The target was alpha-tocopherol transfer protein-like isoform X3 from Diabrotica: MILPYNFTADEVISVGRTSRTNVEAVKSSLKICNESYVPKELPDELIVEFLLACENDVEFAKTTISVHYRLKKEEPLLFDNYSGINPEIKELFDIWSISTLPTRTKENYSIHYFRLESSDLKKFNSITVLRSALMVVDITLNNNPPDGFIVIVDLNLAGLRHLTKLKYDLIKKFFCFIQEALPMRLKAIHVLNNNFIVTQFFNLIKTFVKNEVFERVSIR

The starting binder was a 124-residue nanobody (VHH): QVQLQESGGGLEQAGDSLRLSCAASGLPLSRYDMGWFRQAPGKEREFVAYIFQGSGATYYTNSVKGRFTISRDNAKNTVYLQMNSLKPEDTAVYYCARSKDARRARLPSGYDYWGQGTQVTVSS

The two are predicted to dock like this:
């Protein structure tokens, strides 16, 4: 089941954040796109979100849409749509908390808080953690789009054994999606209550995360 | 200590092909999006092509689509521009550049390091 949008494309256009001209240009490109995994039509609201994420550069938005659907096709275990909470994600929430702050920044950035609440490895699933972040993105995209988002994460309870359970190739694809395919703009990642293991994790991902994104990571 | 060095430019005839190389030292290109620009005499630098670091997706100015291909070889720390079906209007100094802001891929202000350029001249 796809959640309905809590805003309209016209609301965003009427306040000057994008234009009908830009939306129609993207729609036209979708109809003639030869890549089978790219839908021929998208909701106007989603097109608006891609345009805002791409600062109204229509050609960049077209490329971003293409990458978005290519990655979703390539890795359905990570990016596939689903209709609700499954048993794996329910079990994860015993040890992993997610909060979206009720108030956005004055720049209109949404703020999302994640915390590892327990060191219990039996409930830890790295794929499900990544999927939970993508759920937060989907929920945020159903509302009047922010101009960007900020992540606050506390992994203080992560240990060496959590590192050994990571699915490195999927983490790489996740960061590729966040960097290049997301219809929202990441503004910052704040890592709170750091420990040596969390530092080692970020050192490992540095090798495949592009520098412009890694520069937005702050570790405390 | 970061340096980008273009090579492979020269004099070609219309319809010919040419491959430009951009070798990097002092940085691993694998962590960056990269772009190519060109500048004809008396004109501003204009965007030619862009390659994303992660997905490898590419993005071109309209006048070169279907003729030019940007690619990268991370093992050689090198970015390429394959230029096919050359036209006299392709005559310019070609620059490779390291992106700092993918949202400004088409603007020189989106880049923080530039090569010295290589001349491509296409005669009729």
């Amino acid at each position: 089941m796809i959640l309905p949008y809590n805003f309209t494309a016209d609301e965003v256009i009427s306040v000057g954040r994008t234009s009908r001209t830009n939306v129609e240009a993207v729609k036209s490109s979708l109809k003639i796109c030869n890549e089978s995994y790219v839908p021929k039509e998208l909701p106007d609201e989603l097109i608006v979100e891609f345009l805002l994420a791409c600062e109204n550069d229509v050609e960049f938005a077209k490329t971003t849409i293409s990458v978005h659907y290519r990655l979703k096709k390539e890795e359905p275990l990570l990016f596939d749509n689903y209709s609700g909470i499954n048993p794996e994600i329910k079990e994860l929430f015993d040890i992993w908390s997610i909060s979206t702050l009720p108030t956005r920044t004055k720049e209109n950035y949404s703020i999302h808080y994640f915390r590892l609440e327990s060191s219990d490895l039996k409930k830890f699933n790295s794929i499900t953690v990544l999927r939970s972040a993508l759920m937060v993105v989907d929920i945020t995209l159903n509302n009047n789009p922010p101009d960007g988002f900020i992540v606050i994460v506390d992994l203080n309870l992560a240990g060496l054994r959590h590192l050994t359970k990571l699915k490195y190739d999927l983490i790489k694809k996740f960061f590729c999606f966040i960097q290049e395919a997301l219809p929202m703009r990441l503004k910052a990642i704040h890592v709170l209550n750091n420990n040596f293991i969390v530092t080692q994790f970020f050192n490992l991902i540095k090798t495949f995360v592009k520098n412009e994104v890694f520069e937005r990571v702050s570790i405390r | 200590q970061v340096q980008l060095q273009e090579s492979g430019g020269g004099l070609e005839q219309a319809g010919d092909s040419l491959r430009l190389s951009c070798a990097a030292s002092g940085l691993p290109l694998s962590r960056y999006d990269m772009g190519w620009f060109r500048q004809a005499p008396g004109k501003e630098r204009e965007f030619v092509a862009y390659i994303f670091q992660g997905s490898g997706a590419t993005y071109y100015t309209n006048s070169v689509k279907g003729r030019f291909t940007i690619s990268r070889d991370n093992a050689k720390n090198t970015v390429y521009l394959q230029m096919n079906s050359l036209k006299p209007e392709d005559t310019a100094v070609y620059y490779c550049a390291r992106s700092k802001d993918a949202r400004r891929a088409r603007l020189p202000s989106g880049y923080d390091y530039w090569g010295q350029g290589t001349q491509v001249t296409v005669s009729s």

The site spanned several target helices and loops. The binder's CDR2 lay against target Phe60, Thr63 and Val67 and hydrogen-bonded to Gln179 and Glu180. CDR1 met target Lys206, Lys210 and Asn211, while CDR3 reached the acidic target residues Glu55, Asp57 and Glu212. Numbering is sequential along each chain and follows no antibody scheme. All structures and outcomes came from comparing computed complexes, not from measurement.

Swapped into the starting design, p.Ala57Leu greatly impaired predicted binding. In CDR2, Ala57 had only grazed target Thr63, Val67 and Arg70. Leucine settled against the latter two, but binder Ser55 lost its contact with Val67 and its backbone hydrogen bond to Arg70. The larger side chain apparently gained its packing at a neighbour's expense.

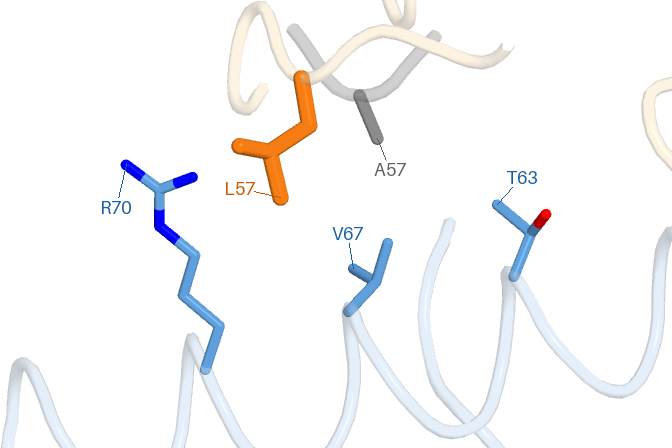
The p.Ala57Leu substitution, old side chain gray and new orange, with target Thr63, Val67 and Arg70 in blue. Throughout, dashed lines are the polar contacts of just the one model drawn; some don't hold up in repeat predictions, and the text doesn't count them.

When it came to p.Pro28Thr, modelled binding got worse. Neither residue made lasting contact with the target from this CDR1 position, yet binder Gln53 lost its hydrogen bond to target Gln179, and binder Ser55 left target Val67. Proline's rigidity may have helped indirectly by shaping the loop.

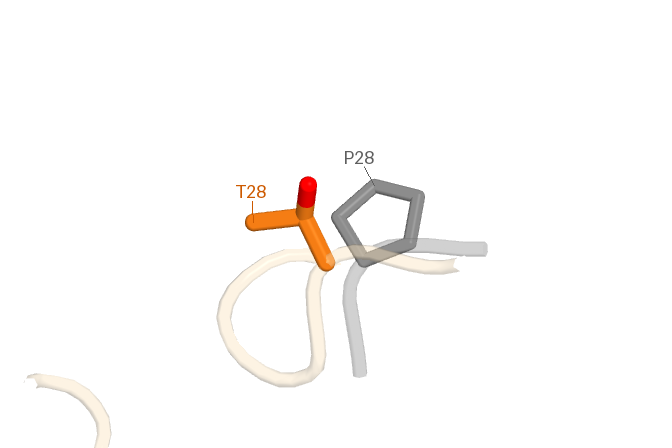
The p.Pro28Thr substitution, with no target residue near enough to draw.

In CDR2, p.Ser55Asp sharply weakened predicted binding. Serine had hydrogen-bonded to target Glu180 through both side chain and backbone, whereas the variant could not be placed reliably. A carboxylate beside Glu180 would plausibly replace a hydrogen bond with repulsion.

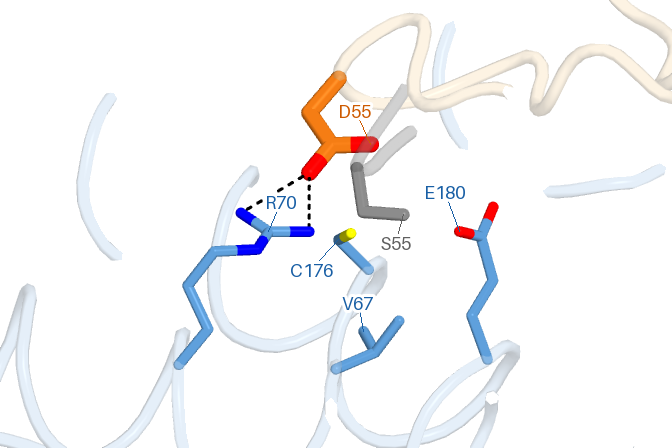
The p.Ser55Asp substitution beside target Val67, Arg70, Cys176 and Glu180.

Introducing p.Ala102Ser gave tighter computed binding, and this design became the current lead. In CDR3, alanine had rested on target Phe60 and made a backbone hydrogen bond to target Glu212. Serine gave up the packing, kept that bond and added another to Glu212 through its hydroxyl, the likely source of the gain.

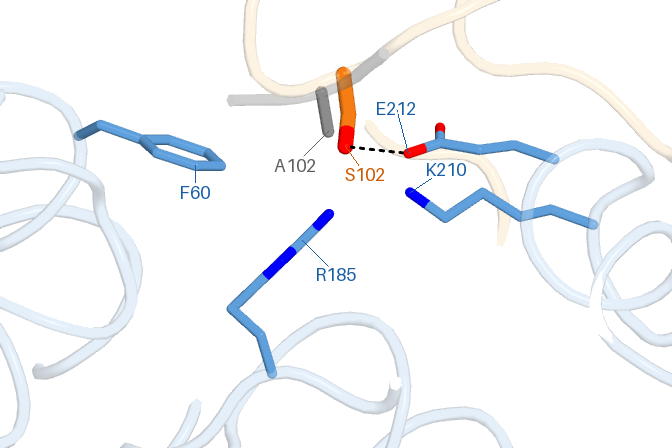
The p.Ala102Ser substitution among target Phe60, Arg185, Lys210 and Glu212.

Taken as a whole, p.Ser55Asn/p.Thr58Ser/p.Arg106His was expected to bind far less tightly than the current lead. No dependable arrangement emerged. The design altered both Ser55, the partner of target Glu180, and CDR3's Arg106, which had formed a salt bridge with target Asp57, while Thr58 had merely brushed target Thr63. The blame could not be apportioned.

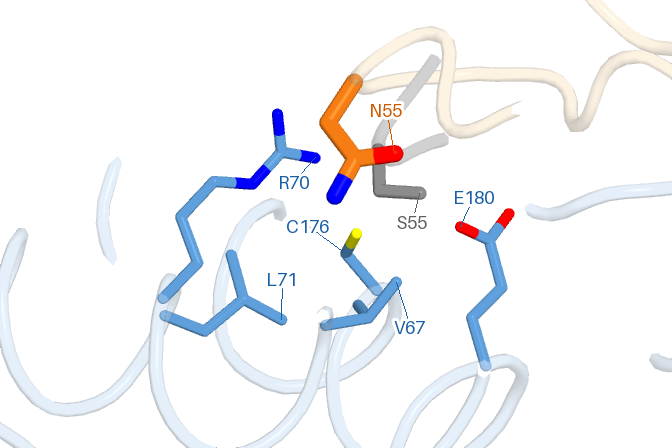
The p.Ser55Asn substitution, overlaid on the earlier pose, with target Val67, Arg70, Cys176 and Glu180.

Placed in the current lead, p.Tyr32Arg/p.Ser55Lys/p.Tyr59Phe severely impaired modelled binding. Binder Tyr32 had touched target Asn211, and binder Tyr59 target Glu59 and Phe60, but the new complex was too uncertain to interpret. Every replacement of Ser55 had ended this way, suggesting a need for its small hydroxyl side chain, although only aspartate had been tested alone.

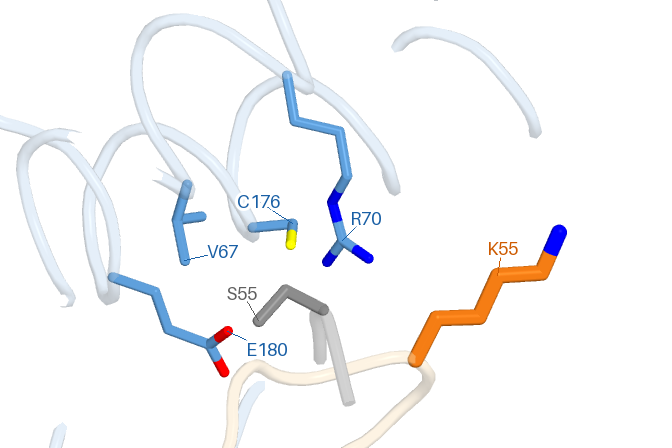
The p.Ser55Lys substitution, overlaid on the earlier pose, with target Val67, Arg70, Cys176 and Glu180.

With p.Phe52Arg/p.Gly56Pro/p.Ser102Asn, predicted binding got much worse, again without a trustworthy placement. Arginine put a charge where the Phe52 ring had lain against target Phe60, Thr63 and Glu180. Proline constrained the CDR2 backbone, and asparagine replaced the hydroxyl bonded to target Glu212. Any of these could have been responsible.

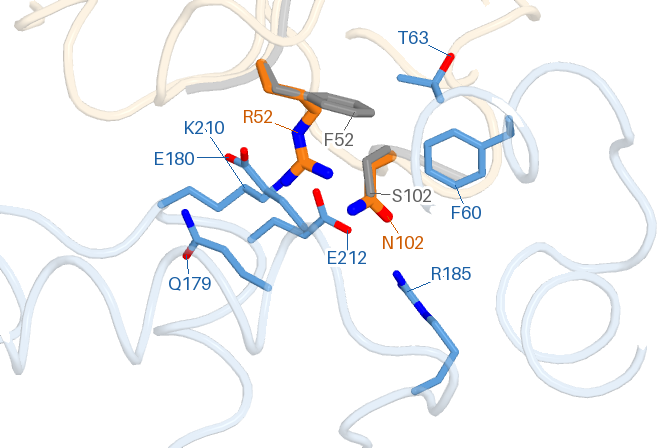
The p.Phe52Arg/p.Ser102Asn substitutions, overlaid on the earlier pose, with target Phe60, Thr63, Glu180 and Glu212.

In CDR2, p.Gly54Ser left computed binding about as it was. Serine preserved glycine's backbone hydrogen bond to target Glu180 and added a contact with target Cys176, to no evident benefit. The current lead stood.

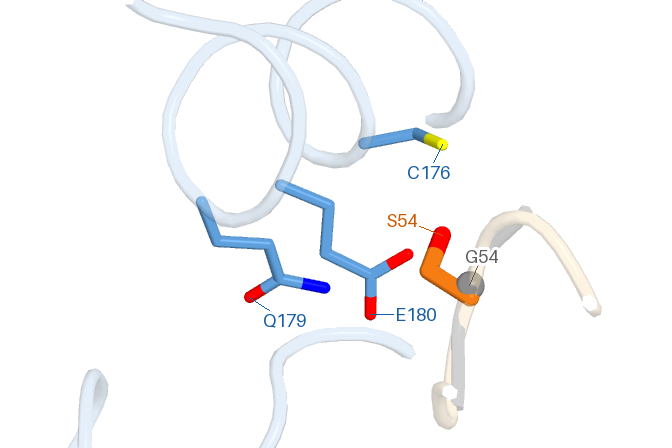
The p.Gly54Ser substitution beside target Cys176, Gln179 and Glu180.

Introducing p.Gly54Ser/p.Lys100Ser/p.Ala105Pro produced tighter predicted binding, and all three substitutions were carried forward. Ser54 again touched target Cys176, and Ser100, like the lysine, scarcely reached target Glu212. Pro105 leaned on target Phe60, where alanine had made no stable contact, and binder Arg104 gained packing against target Glu55. Since p.Gly54Ser alone had been neutral, the CDR3 changes probably contributed, though neither was isolated.

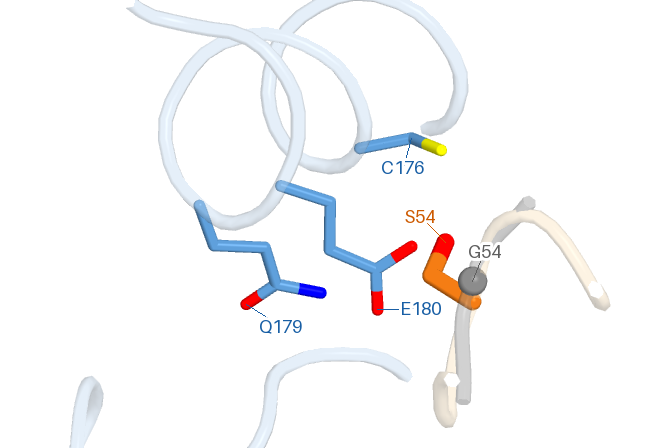
The p.Gly54Ser substitution within the combined design, with target Cys176, Gln179 and Glu180.

Taken alone, p.Asp101Arg was predicted to bind much less tightly than the current lead. In CDR3, Asp101 had sat near the like charge of target Glu212, whereas arginine packed there and formed a salt bridge with target Glu215. However, binder Ser102 lost its side-chain bond to Glu212, binder Gln53 its bond to target Gln179, and binder Arg31 its packing on target Lys206. Better local charge pairing seemingly cost more elsewhere.

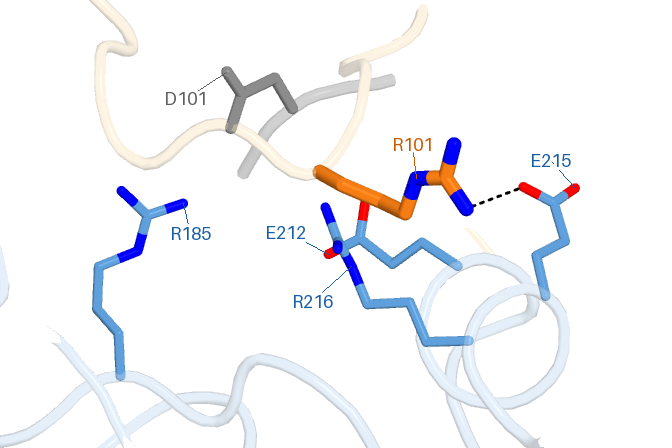
The p.Asp101Arg substitution among target Arg185, Glu212, Glu215 and Arg216.

Swapped into the current lead, p.Tyr32Leu/p.Ser99Thr/p.Asp101Thr greatly impaired computed binding. Thr101 touched target Glu212 and made a backbone hydrogen bond to target Arg185, but neither Leu32 nor Thr99 held a contact. Tyrosine's packing on target Asn211 disappeared, as did much of binder Arg31's hold on target Lys206 and Asn211. A loosened CDR1 was a plausible cause.

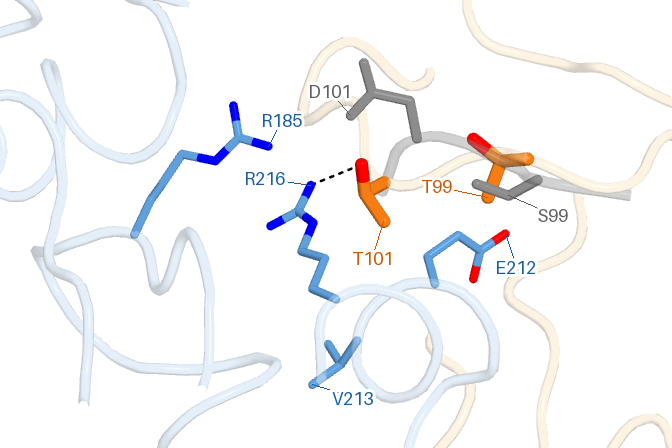
The p.Ser99Thr/p.Asp101Thr substitutions with target Arg185, Glu212, Val213 and Arg216.

As for p.Ser102Pro, modelled binding got far worse. Proline, having neither a hydroxyl nor a backbone NH, lay against target Glu212 without serine's hydrogen bonds. Binder Arg31 and Asp33 also lost packing on target Lys206 and Lys210, respectively. The order of serine, alanine and proline suggested that donating hydrogen bonds to Glu212 mattered here.

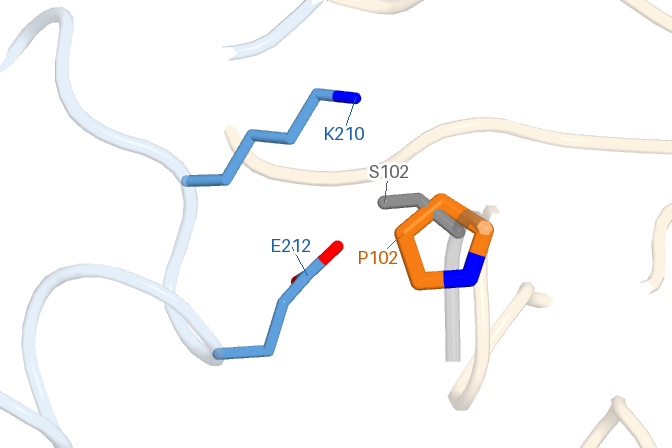
The p.Ser102Pro substitution beside target Lys210 and Glu212.

Across CDR2 and CDR3, p.Ser54Thr/p.Ser100Lys/p.Arg103Lys weakened predicted binding. Thr54 added hydrogen bonds to target Gln179 and Glu180, but binder Gln53 lost its own to Gln179. Lys100 stayed peripheral, while Lys103 kept arginine's contact with target Arg185 and also reached target Phe60. The contacts did not single out a cause.

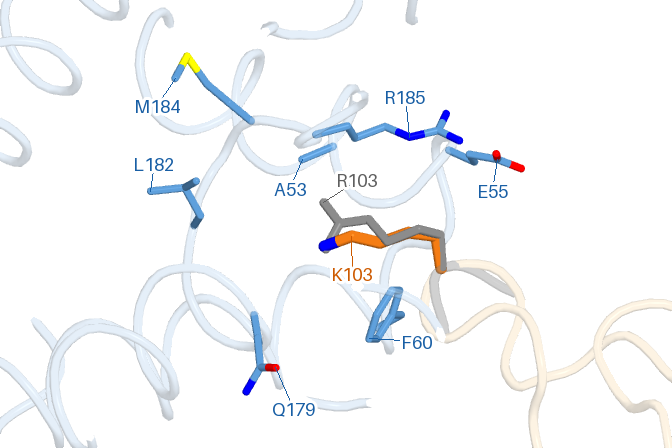
The p.Arg103Lys substitution among target Glu55, Phe60, Gln179 and Arg185.

Introducing p.Ser54Val led to much looser computed binding. Valine extended serine's packing from target Cys176 to Glu180 and Phe208. Binder Gln53, however, traded its bond to target Gln179 for one to the backbone of target Thr207, and binder Arg31 lost packing on target Asn211. Both threonine and valine had accompanied loss of the Gln179 bond, so a β-branched residue here may have crowded its neighbour.

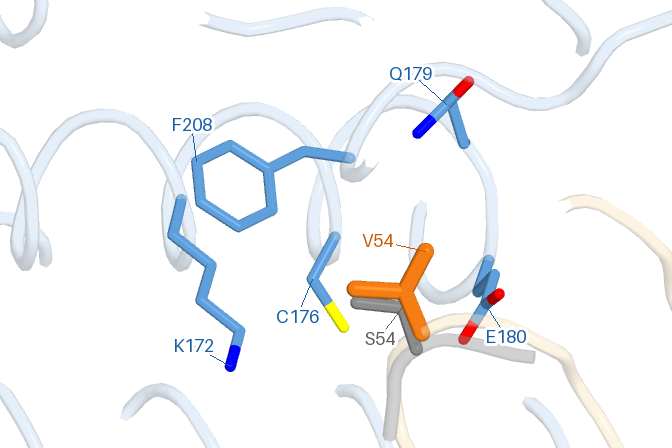
The p.Ser54Val substitution among target Cys176, Gln179, Glu180 and Phe208.

On its own, p.Asp33Glu was expected to bind less tightly than the current lead. The longer CDR1 acid kept the salt bridge with target Lys210 and remained near target Glu180. Binder Ser102 gained a bond to Lys210, while framework Lys65 lost its salt bridge with target Glu59. The unchanged local contacts did not explain the result, though the binder may have shifted.

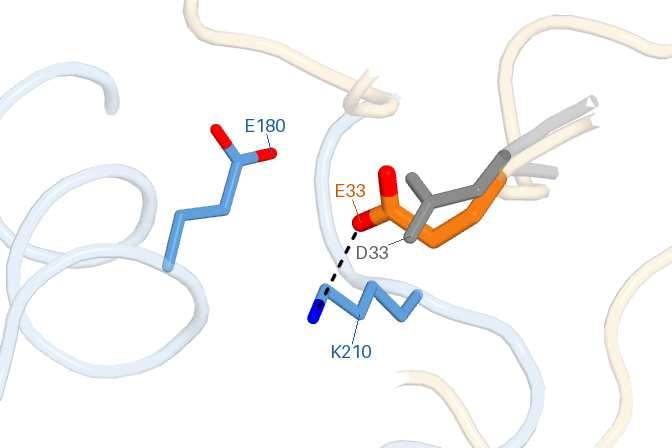
The p.Asp33Glu substitution beside target Glu180 and Lys210.

Placed in the current lead, p.Arg106Leu impaired modelled binding. Leucine hardly reached target Asp57, arginine's salt-bridge partner, and binder Arg104 lost its packing on target Glu55. This acidic stretch appeared to prefer a long, positively charged side chain.

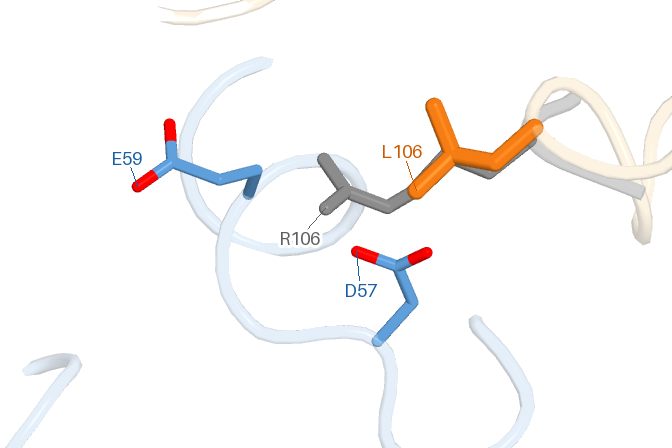
The p.Arg106Leu substitution beside target Asp57 and Glu59.

When it came to p.Tyr59Leu, predicted binding got better, and the design became the current lead. The CDR2 tyrosine had hydrogen-bonded to target Asp57 and touched target Glu59, Phe60 and Thr63. Leucine retained only Phe60 and Thr63. No new contact explained the gain, but a smaller aliphatic group may have fitted that largely nonpolar patch more comfortably.

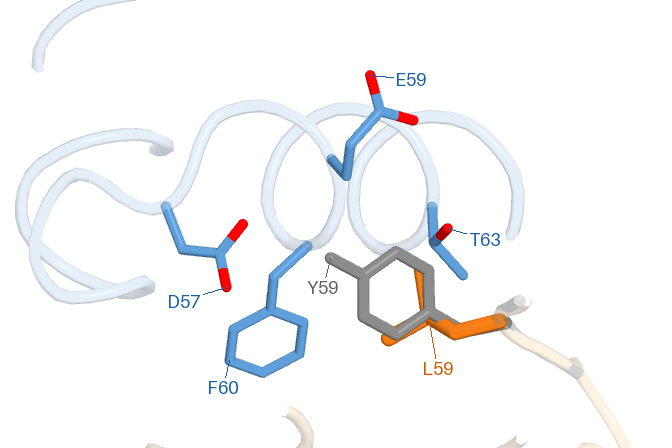
The p.Tyr59Leu substitution among target Asp57, Glu59, Phe60 and Thr63.

That design was the best overall, carried p.Gly54Ser/p.Tyr59Leu/p.Lys100Ser/p.Ala102Ser/p.Ala105Pro, and was predicted to bind far better than the start, through a confidently modelled interface: QVQLQESGGGLEQAGDSLRLSCAASGLPLSRYDMGWFRQAPGKEREFVAYIFQSSGATLYTNSVKGRFTISRDNAKNTVYLQMNSLKPEDTAVYYCARSSDSRRPRLPSGYDYWGQGTQVTVSS

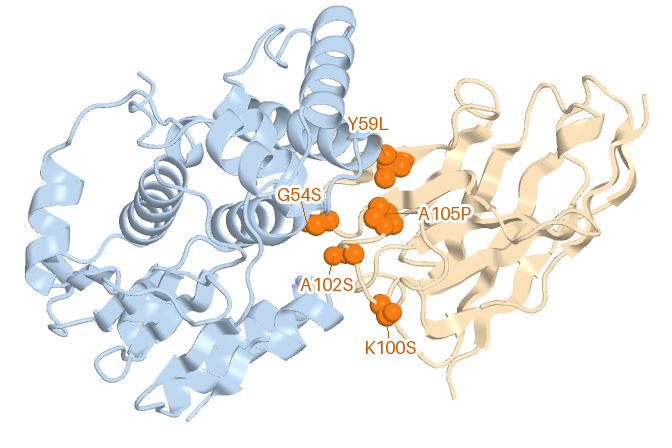
The whole final complex, target pale blue and binder pale orange, with side chains that differ from the start as orange spheres.

The predictions favored a binder that covered target Phe60 with nonpolar side chains, here Phe52, Leu59 and Pro105, and offered small hydrogen-bond donors to the target's glutamates, Ser55 to Glu180 and Ser102 to Glu212. They also favored positive charge along the acidic stretch, where binder Arg104, Arg106 and Lys65 paired with target Glu55, Asp57 and Glu59, although only Arg106 was tested alone. Opposite target Lys210, aspartate suited binder position 33 better than glutamate.

The predictions disfavored replacing binder Ser55 or Pro28, and placing leucine at binder position 57, a β-branched residue at 54 or proline at 102. Neither design that removed the apparent repulsion at binder Asp101 benefited. Above all, they favored preserving the existing network: whenever binder Gln53 lost its bond to target Gln179, or binder Arg31 its packing on target Lys206 or Asn211, the design fared worse, whatever contacts it gained.